Substitutions in a nanobody against an acyl-CoA thioesterase

The target is an acyl-CoA thioesterase from Alphaproteobacteria: MTALATSFETAFLHTQAVEEDDIDFMGHVNNLVYLRWAGEMAERHWQAVASDDLQAAGLWVVLRHEIDYLRELKRGEEVELRTWVDPVKGVRCPRHVDIRKAGADKPSARVLTTWTFIDAETHRPKRLPPEMKALFGM

The starting nanobody, numbered sequentially along its chain like the target, is: QVQLVESGGGLVQVGGSLRLSCVVSGSVFSLLNIGWYRQAPGKRREMVADIDTGGIPFYAGSVKGRFTISRDNAKKTSYLQMNNVKPEDTGVYYCRLGQMGYYWGQGTQVTVSS

Computed backbone of the complex, before any changes:
Amino acid sequence: MTALATSFETAFLHTQAVEEDDIDFMGHVNNLVYLRWAGEMAERHWQAVASDDLQAAGLWVVLRHEIDYLRELKRGEEVELRTWVDPVKGVRCPRHVDIRKAGADKPSARVLTTWTFIDAETHRPKRLPPEMKALFGM
Amino acid sequence: QVQLVESGGGLVQVGGSLRLSCVVSGSVFSLLNIGWYRQAPGKRREMVADIDTGGIPFYAGSVKGRFTISRDNAKKTSYLQMNNVKPEDTGVYYCRLGQMGYYWGQGTQVTVSS
């Protein structure tokens, strides 16, 4: 069983180019695009680690995004996206996404997203099944 | 049991318009992102549009300016308005609900004829 990444150094990595549609009228990556990329990283990481049964076990909902906009990303640049998780805190599952120009020492954006797992019928927070908890290194 | 049912597909002439609907069973609709994907014969399923719980849309570059996604939480429905359609818009259109873990519809065929 493969666990989720838990640090920047062991992060789940994806590299992609900035596309023309990611750019706002000022020539830089649109602020909302960073949120989309962060969500896509969570999806990629979860799909890479979680079995089909665990992916079907419930629903993930975002409670909160916190974003630091630190450096611009421009048309045509290659972007490194790294994601990892913190230990689960009750029903809260914090996830980090670091977004930076390929090869850069410093991030362009840092995203912290608080996820929670809910029951699809009741919409109430649901404790992670033991097999799912194991993916978080618990 | 969340189910997604697409409708509104069919034959449309190049340059024409078509409106797709995705009705979702279940009260979870308003808590999750909903999006539209399409698959042409012999190609991978690709994102067309997505709309988050706050109503912020995202579009594939190939449809931006021509397609509009919306959602109506009261009706548990997402709409995809397809304007100025092109032959490359032909395919099966699927709706998808979720962020990490997804429900998919069965799909509705859209065929653009010259």

All structures and changes in binding described here are computed predictions, and none has been measured.

What happens when R96N replaces an arginine in the binder's CDR3 with asparagine? The result is a large predicted loss. R96 forms a salt bridge with target E43, and the mutant cannot be placed reliably on the target. Asparagine is short and neutral, so it probably lacks both the reach and the charge to pair with that glutamate.

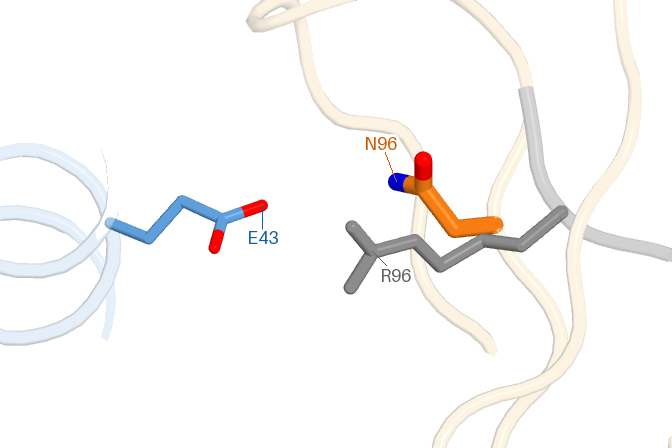
R96N is shown beside target E43, with the old side chain gray, the new one orange and the target's residues blue. In every panel, a dashed line is a polar contact in that particular model; the text follows the consensus of the predictions, so the two can differ.

How does a lysine in CDR1, S27K, fare? Predicted binding is essentially unchanged, and the parent sequence stays as it is. The serine hydrogen-bonds to target H123 through both backbone and side chain, whereas lysine only grazes target E121 and H123. Binder V28 gains a contact with target A120, which may offset the missing bonds.

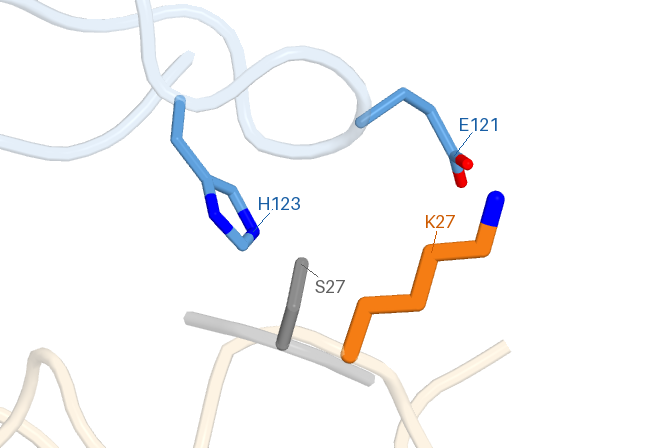
S27K is shown with target E121 and H123.

What if M100V swaps a flexible CDR3 methionine for a compact valine? This is predicted to strengthen binding, and the mutant becomes the parent sequence. Methionine lies against target A42, W46, W60 and W115. Valine keeps these partners, adds target E43 and forms a backbone-to-backbone hydrogen bond with W60, while binder Q99 shifts from target W115 to G39. The shorter side chain may let the loop settle closer to this tryptophan-rich patch.

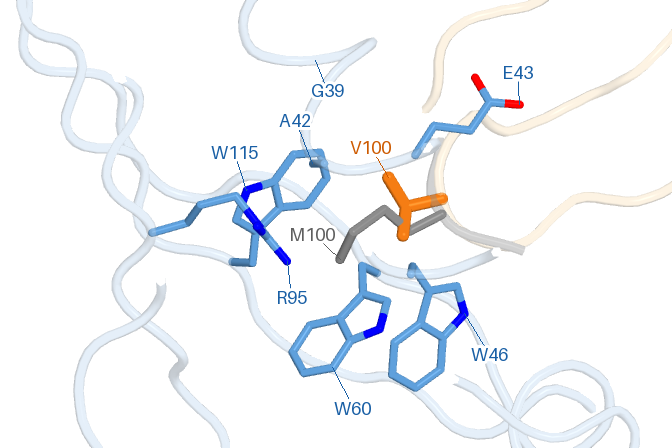
M100V is shown among target G39, A42, E43, W46, W60 and W115.

What does an added hydroxyl in CDR2, F58Y, do? It brings a large predicted loss. The phenylalanine rests against target R36, but no dependable complex emerges for the mutant. Tyrosine retains the aromatic ring, so the old contact does not explain the result.

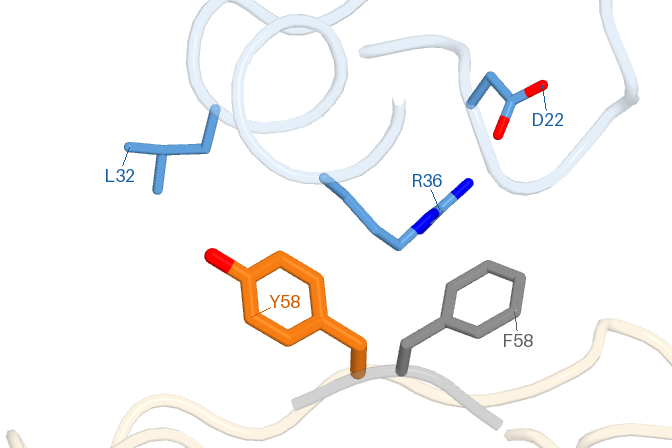
F58Y is shown with target D22, L32 and R36.

How does the design respond to Y102K in CDR3? Binding is predicted to weaken sharply. The tyrosine lightly brushes target E43, Q47 and L59, and with lysine the binder's placement becomes uncertain. A positive charge near E43 might look attractive, but binder R96 pairs with that glutamate in the starting design, and the ring may matter more than its light contacts suggest.

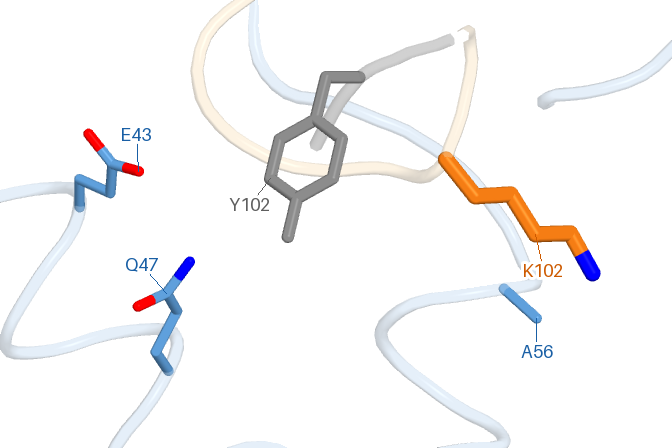
Y102K is laid onto the earlier design's pose, near target E43, Q47 and A56.

What about a larger ring next door, Y103W? This too is a large predicted loss. Binder Y103 sits against target L59, while the mutant has no well-defined bound arrangement. Tryptophan is still aromatic, but it may be too broad for the space, and it lacks tyrosine's hydroxyl.

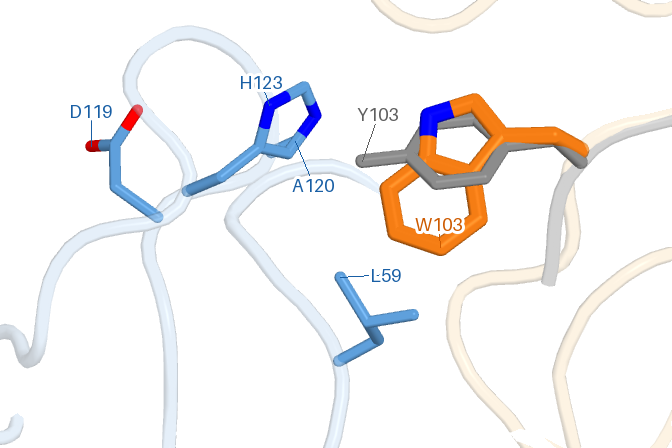
Y103W is laid onto the earlier design's pose, beside target L59, D119, A120 and H123.

What follows when S27E puts a negative charge in CDR1? The answer is a predicted gain, and E27 joins V100 in the parent sequence. By this stage the serine has no persistent contact with the target, and the glutamate makes none either. The contacts leave the gain unexplained, though an effect on loop shape or overall charge is possible.

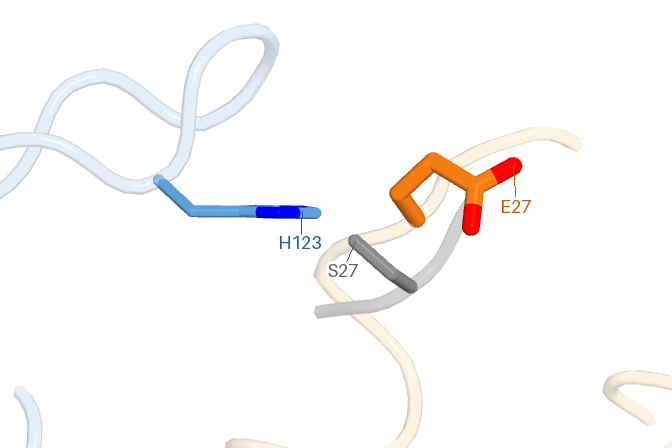
S27E is shown with target H123.

How does the aliphatic side chain of Y103L compare with the ring? It is predicted to weaken binding. Leucine still meets target L59, and binder Q1 picks up a contact with target E121, but the backbone hydrogen bond from binder G61 to target D21 disappears. These changes elsewhere suggest that the nanobody sits a little differently, so keeping a local contact may not preserve the whole interface.

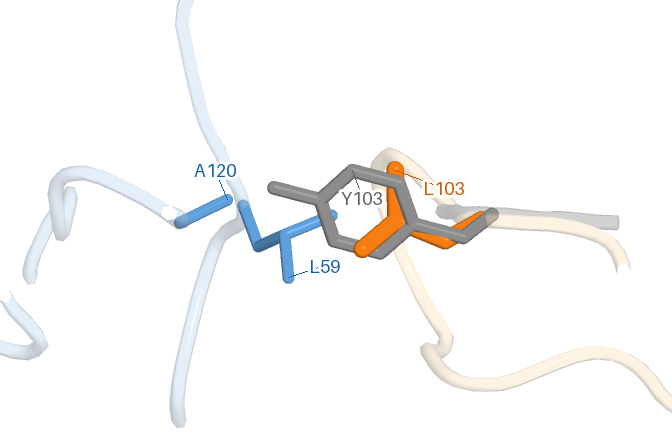
Y103L is shown with target L59 and A120.

What comes of making E27S, V100I and Y103Q together? The combination gives a large predicted loss. In the parent sequence, E27 has no lasting target partner, V100 nestles against the tryptophan patch and bonds to the backbone of target W60, and Y103 leans on target L59. The mutant yields no trustworthy complex. Isoleucine could crowd the patch, glutamine could suit L59 poorly, and serine undoes an earlier gain, but their effects cannot be separated.

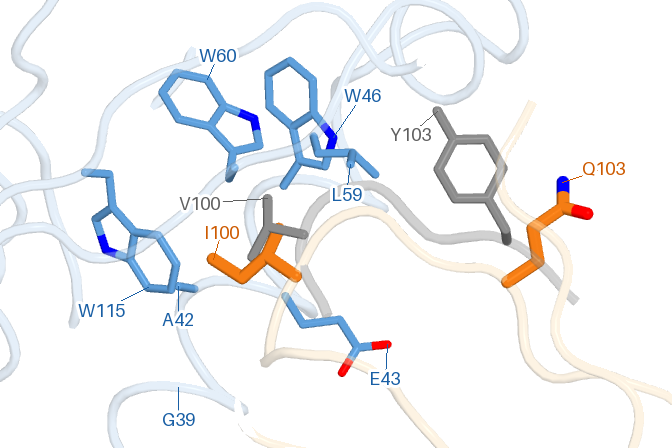
V100I and Y103Q are shown with target A42, E43, W46, L59, W60 and W115.

What does F58Y do now that the parent sequence carries E27? Here it is predicted to strengthen binding, and it is carried forward. Tyrosine keeps the ring's contact with target R36 and adds a hydrogen bond to it, a plausible source of the gain. Yet the same substitution gave a large predicted loss when binder position 27 was serine. The contacts do not account for that reversal, which cautions against judging a substitution in a single background.

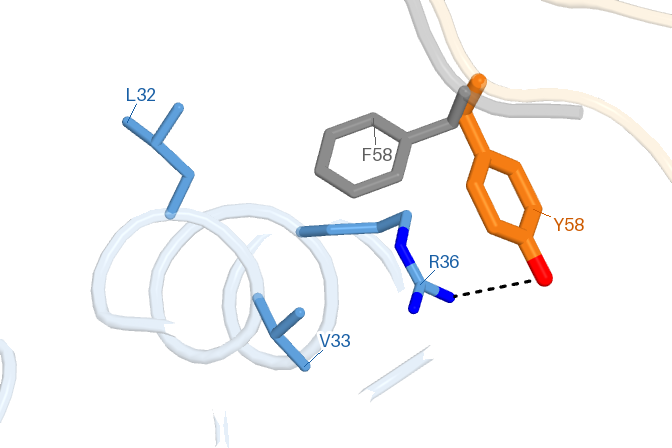
F58Y is shown with target L32, V33 and R36.

Suppose L32Y puts a tyrosine in the binder's CDR1: what then? Predicted binding falls steeply. Binder L32 makes a hydrophobic contact with target L59, the residue that binder Y103 also touches, and the mutant finds no convincing position on the target. A longer, rigid side chain with a polar tip may not fit where the leucines meet.

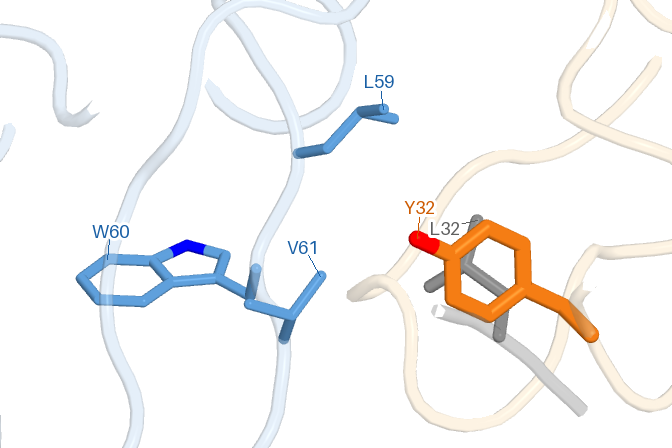
Binder L32Y is shown with target L59, W60 and V61.

What happens when G101F gives a CDR3 glycine an aromatic side chain? A large predicted loss follows. The glycine just skims target W46, G58 and L59, and how the mutant would sit is unclear. Light contact need not mean spare room. Phenylalanine may collide with the target, or the loop may need backbone angles that glycine adopts more easily.

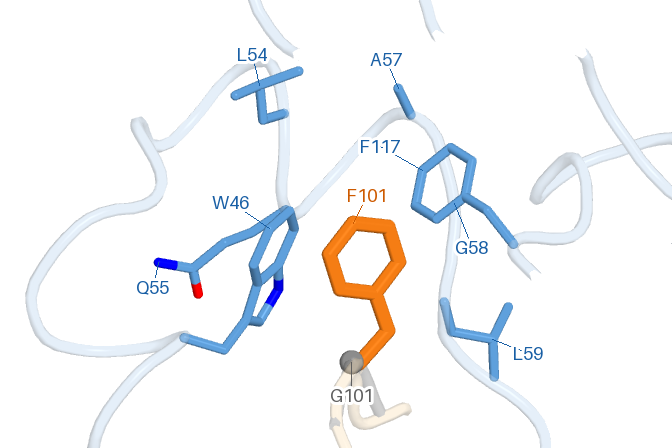
G101F is laid onto the earlier design's pose, among target W46, L54, G58, L59 and F117.

How do I34V, P57A and Q99M fare as a set? They are predicted to weaken binding greatly. Binder I34 and P57 make no regular contact with the target, while Q99 lies against target G39 and E43. With all three changed, the complex cannot be modelled with assurance. Losing a polar side chain beside E43 is one possible cause, but so is altered packing within the nanobody.

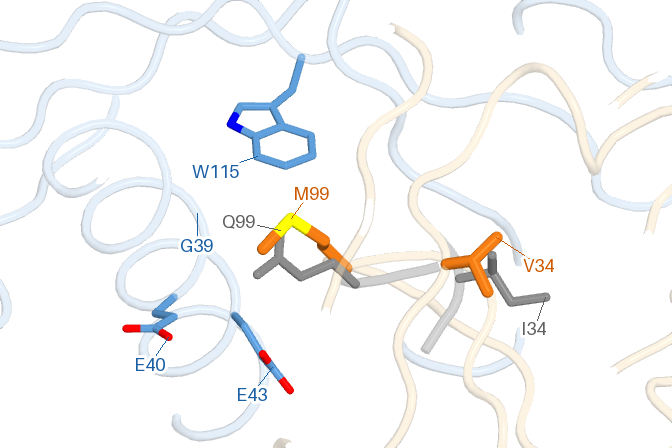
Q99M and I34V are shown with target G39, E40, E43 and W115.

And if P57A comes with N33Q and D50P instead? This set produces a predicted gain, and all three substitutions enter the parent sequence. None of these CDR1 and CDR2 positions consistently touches the target before or after, and binder Y102 even loses its packing against target Q47, so the contacts offer no explanation. Removing one proline and introducing another might reshape the loops, but no single substitution can take the credit.

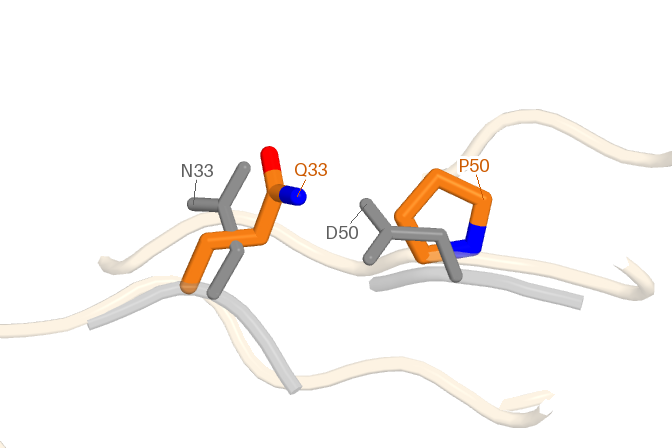
N33Q and D50P are shown, with no target residue close enough to be drawn.

What does a small polar residue, Y102T, do in CDR3? It gives a predicted loss. In this parent sequence the tyrosine hydrogen-bonds to target Q47, whereas threonine makes only a glancing contact with target L59. Both side chains carry a hydroxyl, but threonine's is probably held too near the backbone to reach Q47.

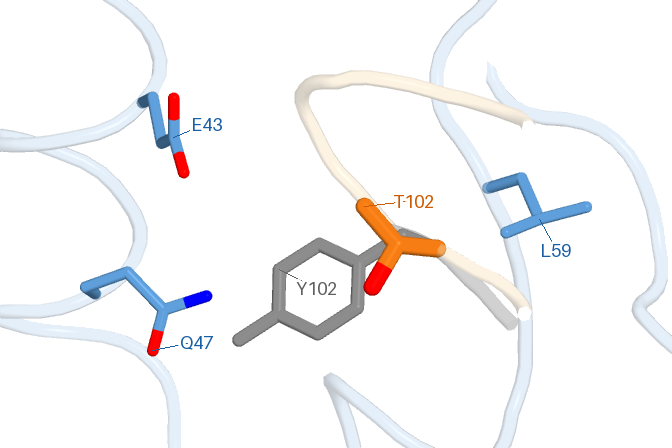
Y102T is shown with target E43, Q47 and L59.

What if Y58F takes the CDR2 hydroxyl away again? There is no appreciable predicted change, and the parent sequence keeps Y58. The tyrosine now rests against target R36 without the earlier hydrogen bond, and phenylalanine touches both R36 and target L32. In this background the shared ring appears to be enough.

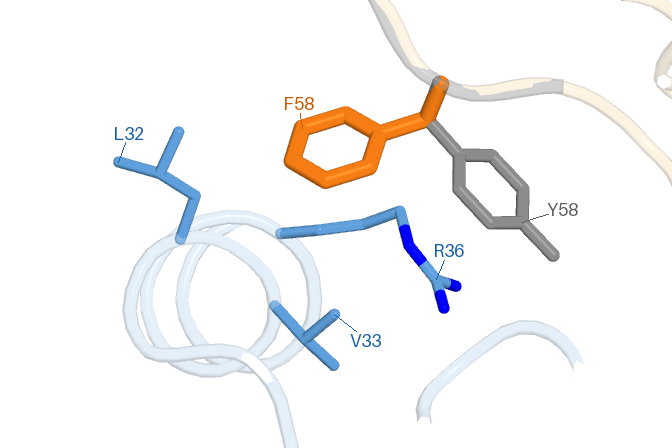
Y58F is shown with target L32, V33 and R36.

How does an aromatic residue earlier in CDR3, Q99Y, turn out? The outcome is a large predicted loss. The glutamine fits against target G39 and E43 on a helix, and the mutant has no reliable bound structure. Because G39 has no side chain, glutamine approaches the helix backbone itself, where a rigid ring may be hard to accommodate.

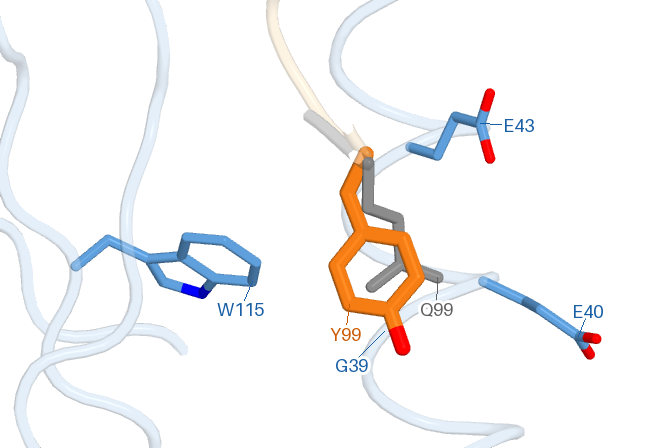
Q99Y is shown with target G39, E40, E43 and W115.

The best design overall carries S27E, N33Q, D50P, P57A, F58Y and M100V. It shows a large predicted gain over the start, and its interface is modelled with confidence.

Its sequence is: QVQLVESGGGLVQVGGSLRLSCVVSGEVFSLLQIGWYRQAPGKRREMVAPIDTGGIAYYAGSVKGRFTISRDNAKKTSYLQMNNVKPEDTGVYYCRLGQVGYYWGQGTQVTVSS

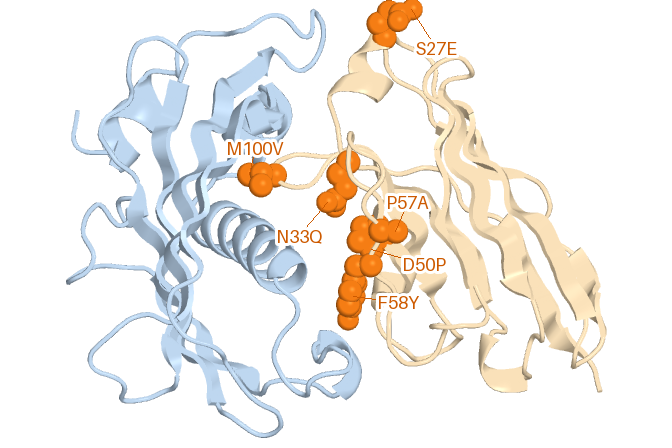
The whole final complex is shown with the target pale blue, the binder pale orange and the side chains that differ from the start as orange spheres.

What, then, does this target want from a binder? The predictions favor an interface centered on CDR3. A compact hydrophobic valine at binder position 100 fits against target A42, E43, W46, W60 and W115, with its backbone bonded to that of W60. Nearby, they favor arginine at 96 for the salt bridge to target E43, glutamine at 99 against target G39 and E43, and glycine at 101. Tyrosine is preferred at both 102 and 103. In the final model, Y102 hydrogen-bonds to target Q47, while Y103 lies on target L59 and hydrogen-bonds to target H123 and the backbone of A120.

Around this center, the binder's aliphatic V28, L31 and L32 meet target H123, V61 and L59 respectively, and the backbone of binder G61 bonds to target D21. An aromatic ring at binder position 58 covers target R36, with tyrosine and phenylalanine about equal in the final background. The predictions also favor E27 and the combination of Q33, P50 and A57, although these binder residues lack stable target contacts.

They disfavor trading the binder's R96 for a short neutral residue, introducing bulky rings at 32, 99 or 101, and replacing Y102 with lysine or threonine or Y103 with tryptophan or leucine. Each preference belongs to the sequence in which it appears and, as position 58 shows, may shift when the rest of the binder changes.